Designing a minibinder against UPF0260 protein E5163_00585

The starting design is a 66-residue minibinder modelled against UPF0260 protein E5163_00585 from Pseudomonadota, possibly a single domain of it. All structures here are computed, and every gain, loss or tie is an estimate rather than a measurement.

Target sequence: MAADKPFYETKSLAQMSAHEWESLCDGCGKCCVLLLQDPEEEGGTVWRTDVGCRLLDLTTVRCSDYRNRHARVPGCVKLSPDNVGTLDWMPKTCAYRLIHEGKPLPDWHPLKTGDPDSTRKAGMSVHGRLVSERDLDEQEIEDRIVGENR

Starting binder: RESYGRVFNATTDSGQVVTVRVLRVDDERVTLLVRDNDGFFPILTRQRVPLEDFERGEIVITIPPR

Co-folded model of the target and the binder:
């Protein structure tokens, strides 16, 4: 039974298979929410909006074209074991960030609950809280600030 | 001003290609919205540049640390 410890308790991010890596995503959608950063000379504050990436399906809270996301959204981050620790804007509840920091997954994580909807049920998903970038002019994004990204 | 809402591409001092939109123009400054096309998508940057520098085309776009 000790050999049955889950991979997220025994492996580093670099040790995970592709299947294990993809299963870590809790589906919260927070990394696909646009952030707005002020000029460095004004403090460089990063603000959170309620605007979702144009590829984010707001119903499923999944990227609508995950395989081609970097070609369609050139700035989309490609998360890897090597860069997860450098992305300060990542949600503090993100499983990739938690594992990188040596922290346990939250009790609501689908890998722990067996329920693929547990992130949403716990109120940790952006489901129902966003407007799509597709539906806005870019100048309207400033009007969608909801708080600091802390 | 007539530059309000204008969209153009620019290259940062580090060589990144960015898309720039004019958000506001006042008597002293132009506020720009900068979309980084390389590696930092969820973050759009606001920048403020002197109006005279903008009118002369002498602005420098710098992406803040993230």

The binder's fourth strand and the loop before it lie along a target strand, with P42, L44 and R46 making backbone hydrogen bonds to target L35 and Q37. Binder F41 rests in a mostly nonpolar patch, and P42 and I43 lean on target W89. Binder arginines 21, 24, 35, 46 and 48 form salt bridges with acidic target residues. Below, residues belong to the binder unless labelled as the target's.

1. Q: What do N37K, D38N and Q47E do to the starting design? A: They are predicted to be neutral, so the start remains the running best. Loop position 37 only grazes target P74 and G75, before and after. Position 38 has no lasting contact, and strand position 47 merely brushes target P39. These side chains seem too peripheral for their charge to matter much.

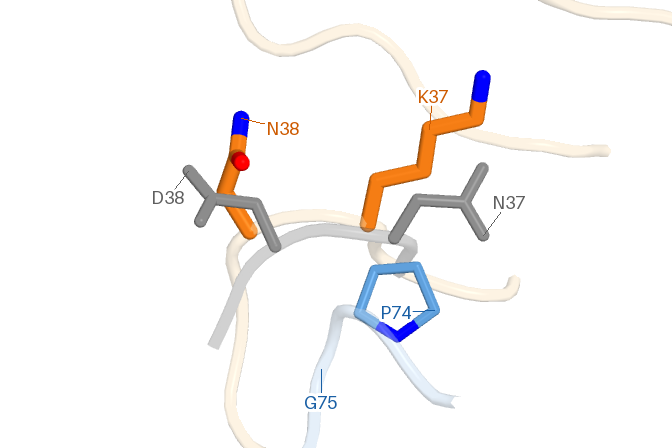
N37K and D38N near target P74 and G75, with old side chains gray, new ones orange and target residues blue. Only one of the repeated predictions is pictured each time, with dashes for its possible hydrogen bonds; the discussion ignores those that don't recur across predictions.

2. Q: How does a candidate with D36E, L44E and R48K compare? A: It scores far below the running best and has no reliable pose. L44 normally lies against target I141, near several glutamates, so an acid there could both lose nonpolar packing and be repelled. R48K also alters the salt-bridge partner of target E42, and the effects cannot be separated.

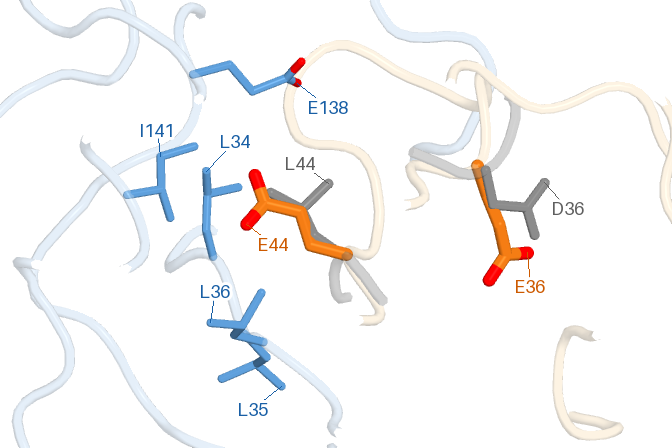
L44E and D36E laid onto the earlier pose, with target L34, L36, E138 and I141.

3. Q: What follows from F41D and P42V in the loop, with Q47F in the fourth strand? A: The set is predicted to be strongly deleterious, and its placement is uncertain. Aspartate puts a charge where F41 meets target L34, C53 and V73. Valine removes the proline ring that restrains the backbone and touches target W89. Either could unsettle the loop.

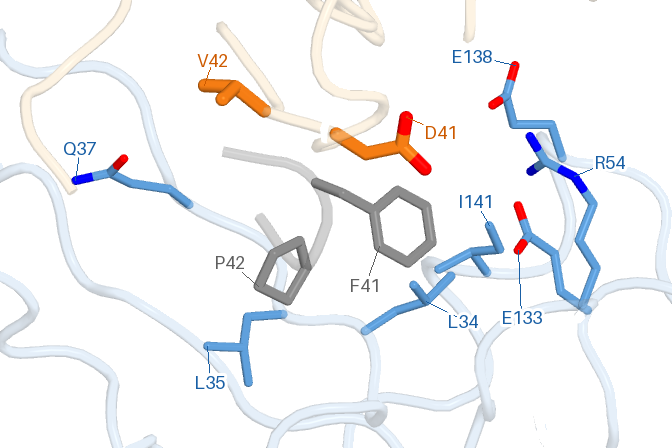
F41D and P42V superimposed on the earlier pose, with target L34, L35, R54 and E133.

4. Q: Where does the combination L23Q, D36F and F41K rank? A: It ranks worse, with no dependable binding arrangement. D36 has no steady contact to lose, but L23 lies against target Q139 and E142, and F41 occupies the nonpolar patch. Making both more polar may weaken their packing.

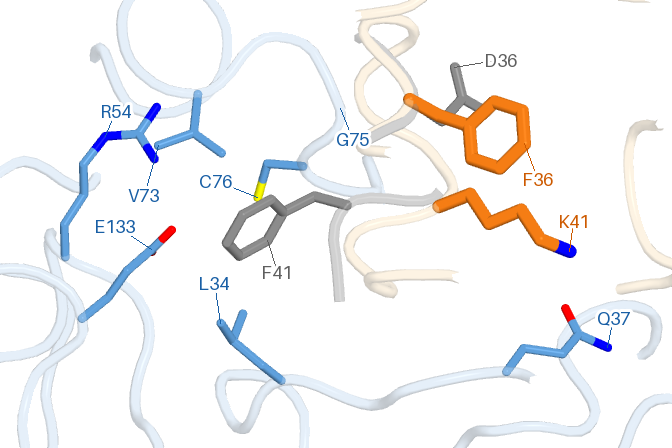
F41K and D36F placed on the earlier pose, with target L34, V73, G75 and E133.

5. Q: What is the effect of F40E, I43V and L44K? A: This candidate scores about level, and its replacements are not kept. E40 stays marginal, while V43 preserves the packing on target L35 and W89. K44 retains the backbone bonds and exchanges contact with target I141 for packing on target L34 and salt bridges to target E133 and E138. The gains and losses may cancel.

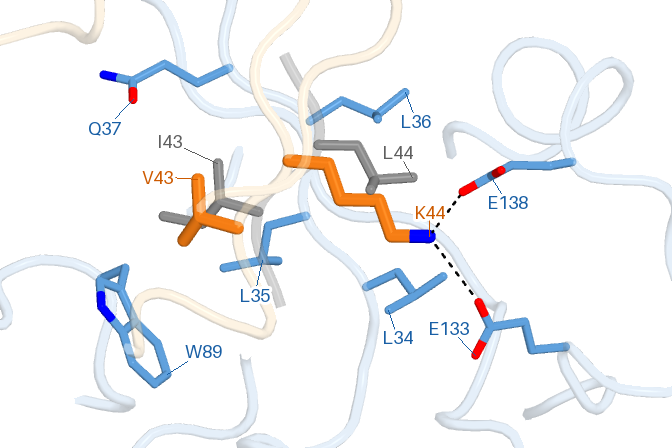
L44K and I43V beside target L34, L35, W89, E133 and E138.

6. Q: How does L44K fare alongside L23V and F41M? A: The result is a poorer predicted binder. V23 keeps its neighbors, but M41 loses the phenylalanine's contacts, including the backbone bond to target G75, and packs on target C32 instead. K44 bridges to target E138, while R35 loses its bridge to target E133. Since lysine is tolerated in candidate 5, the altered loop is a plausible cause.

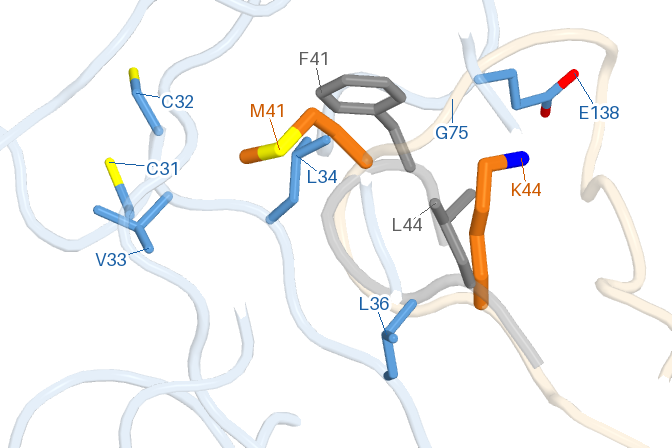
F41M and L44K with target C32, L34, G75 and E138.

7. Q: And with R24H and F41T accompanying L44K? A: The candidate scores below the running best, and no pose can be trusted. Histidine is shorter than arginine and mostly uncharged, so it probably gives up the salt bridge to target E142. Threonine also puts a branch next to the loop backbone, whose role is unresolved.

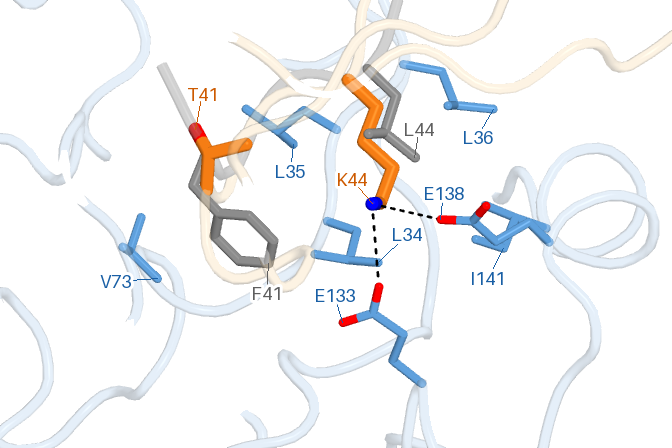
L44K and F41T with target L34, V73, E133 and E138.

8. Q: What happens with P42V, L44R and P64M? A: They rank far worse, leaving the pose undetermined. The replacements remove side chains that touch target W89, I141 and Q37, respectively. P42V is shared with candidate 3, which casts suspicion on it without isolating it.

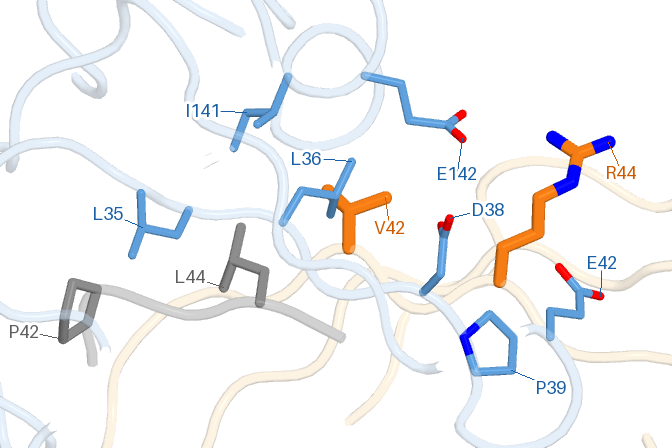
P42V and L44R overlaid on the earlier pose, with target L35, L36, I141 and E142.

9. Q: How do Y4L, F41S and T45Y compare with the start? A: They are predicted to be beneficial, and all three enter the new running best. S41 leaves the phenylalanine's patch but keeps the backbone bond to target G75 and now touches target W89. Y45 packs on target Q37, which threonine only grazes, while L4 has no steady contact. A large ring at 41 is thus dispensable in this combination. The gain may come from a reseated loop or from the tyrosine's broader surface.

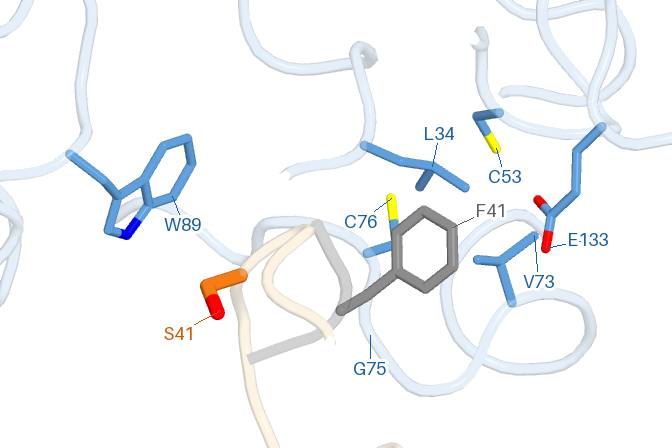
F41S among target L34, C53, V73, G75 and W89.

10. Q: What do R21S, L23I and N37L do to this running best? A: The candidate ranks far better, and all three are carried forward. In the second strand, S21 trades a salt bridge with target E138 for a hydrogen bond, and I23 packs on that glutamate as well as target Q139. L37 settles against target P74, a nonpolar ring that asparagine only skims. Although L33 loses its packing on target E138, the closer fit elsewhere plausibly outweighs the losses.

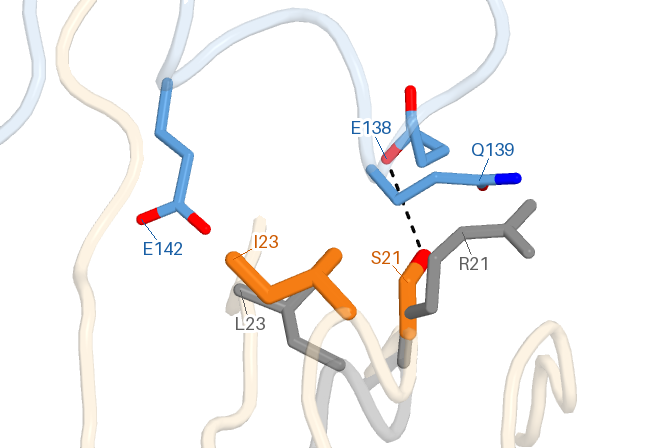
L23I and R21S facing target E138, Q139 and E142.

11. Q: What comes of the strand replacements I23F, L33I and R48W? A: They score far below the running best. F23 extends its packing to target E142, and I33 remains marginal. W48 spreads over target D38, P39 and E42 but forfeits the salt bridge to the last. Added bulk may be a poor substitute for charge pairing on this acidic surface.

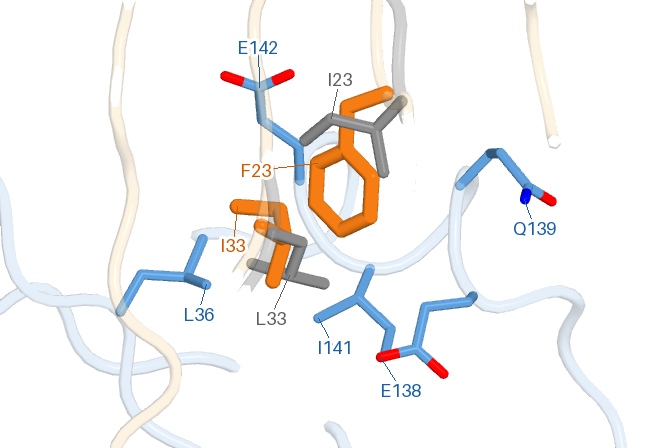
I23F and L33I with target L36, E138, Q139 and E142.

12. Q: How does a candidate carrying S21N, I23H and P42T rank? A: It is a much poorer predicted binder. N21 loses the hydrogen bond to target E138, although H23 bonds to that residue's backbone and to target E142. T42 keeps its backbone bond to target L35 but packs on target C32 and L34. Both it and S41 lose target W89, suggesting a displaced loop.

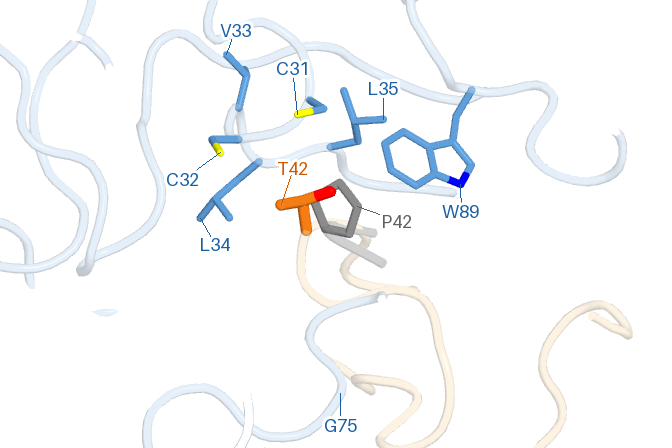
P42T with target C32, L34, L35 and W89.

13. Q: What is the outcome of L33R, L37N and P42R? A: A strongly deleterious effect is predicted. R33 gains salt bridges to target E138 and E142, N37 still touches target P74, and R42 reaches target C31, L34, C53 and C76. Yet positions 41 and 42 again leave target W89, and S21 loses its hydrogen bond. The new contacts apparently fail to compensate.

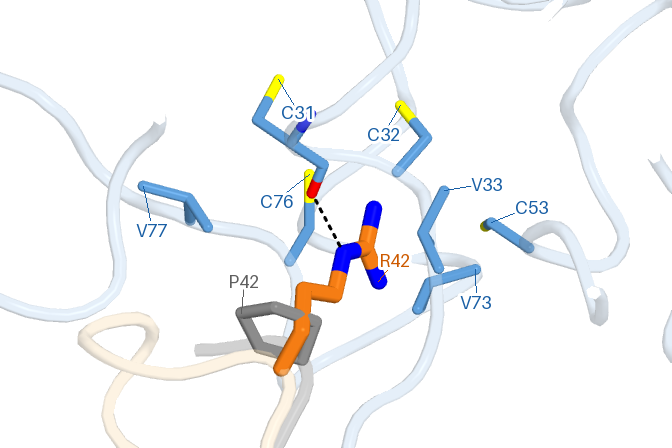
P42R near target C31, C53 and C76.

14. Q: What difference do D26S, F40K and E52D make? A: They are predicted to be neutral, leaving the running best unchanged. Loop position 26 and helix position 52 make no lasting target contact. F40 packs on target H70 and K78 in the running best, whereas K40 only brushes nearby residues, so that packing seems to contribute little.

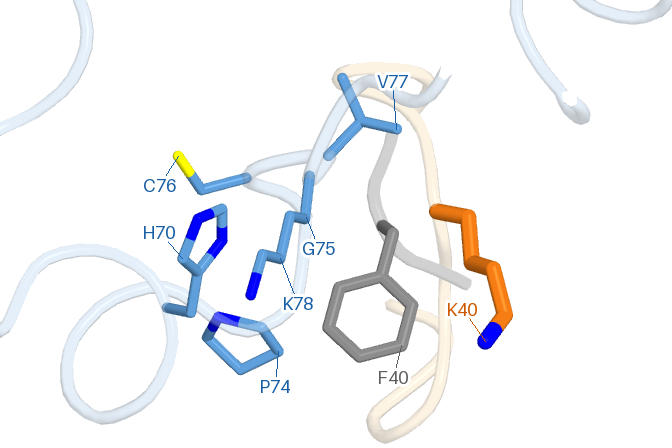
F40K with target H70, G75, V77 and K78.

15. Q: How do S21Y, R35N and S41L fare? A: Together they rank far worse. Y21 still packs on target E138 but lacks the hydrogen bond. Neutral N35 loses the salt bridges to target E133 and E138. L41 drops the backbone bond to target G75 and scarcely reaches target W89. With polar contacts lost at every replaced site, none can be singled out.

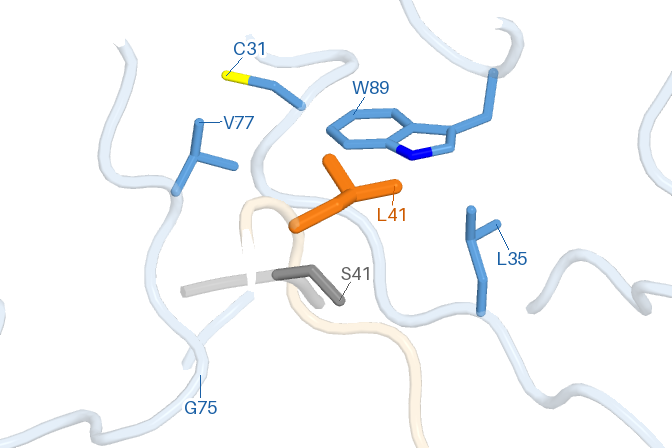
S41L beside target G75, V77 and W89.

16. Q: What results from L33I, P42I and R46S? A: The candidate scores far below the running best. I33 remains peripheral. I42 shifts to target C32, V33 and L34, losing target W89 and the backbone bond to target L35. S46 keeps its backbone bond but exchanges salt bridges with target D38 and E142 for a hydrogen bond to the latter. Weaker strand pairing and charge matching could both contribute.

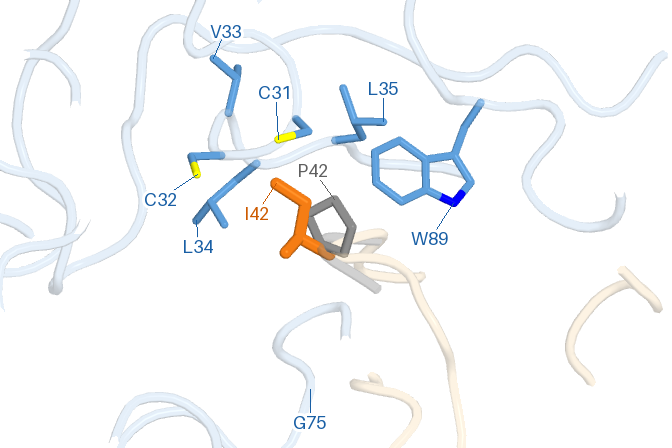
P42I with target C32, V33, L34, L35 and W89.

The best design overall is candidate 10, carrying Y4L, R21S, L23I, N37L, F41S and T45Y. It ranks far better than the start, and its interface is predicted with confidence.

Final binder: RESLGRVFNATTDSGQVVTVSVIRVDDERVTLLVRDLDGFSPILYRQRVPLEDFERGEIVITIPPR

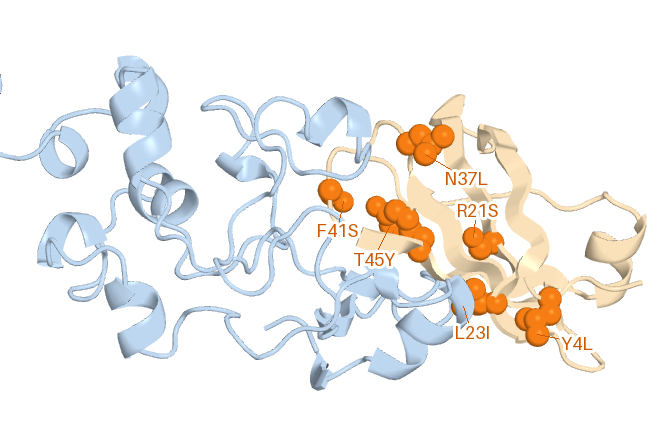
The final complex, with the target pale blue, the binder pale orange and side chains that differ from the start as orange spheres.

The predictions favor a binder that pairs its backbone with target L35 and Q37 through positions 42, 44 and 46, and with target G75 through 41. They favor serine at 41, proline at 42 and a branched nonpolar residue at 43, all against target W89. Leucine suits 44, though lysine can be tolerated. Tyrosine at 45 covers target Q37, and leucine at 37 covers target P74.

The acidic surface is best met by arginines at 24, 35, 46 and 48, with a small hydrogen-bonding serine at 21 and isoleucine at 23 beside target E138. Positions 26, 38, 40 and 52 appear permissive.

The predictions discourage replacing P42, which accompanies a large loss every time, putting an acid at 44, or giving up those four arginines for bulk or neutral side chains. Because replacements always come in groups, these preferences are inferences about combinations, and added contacts alone do not make a better predicted binder.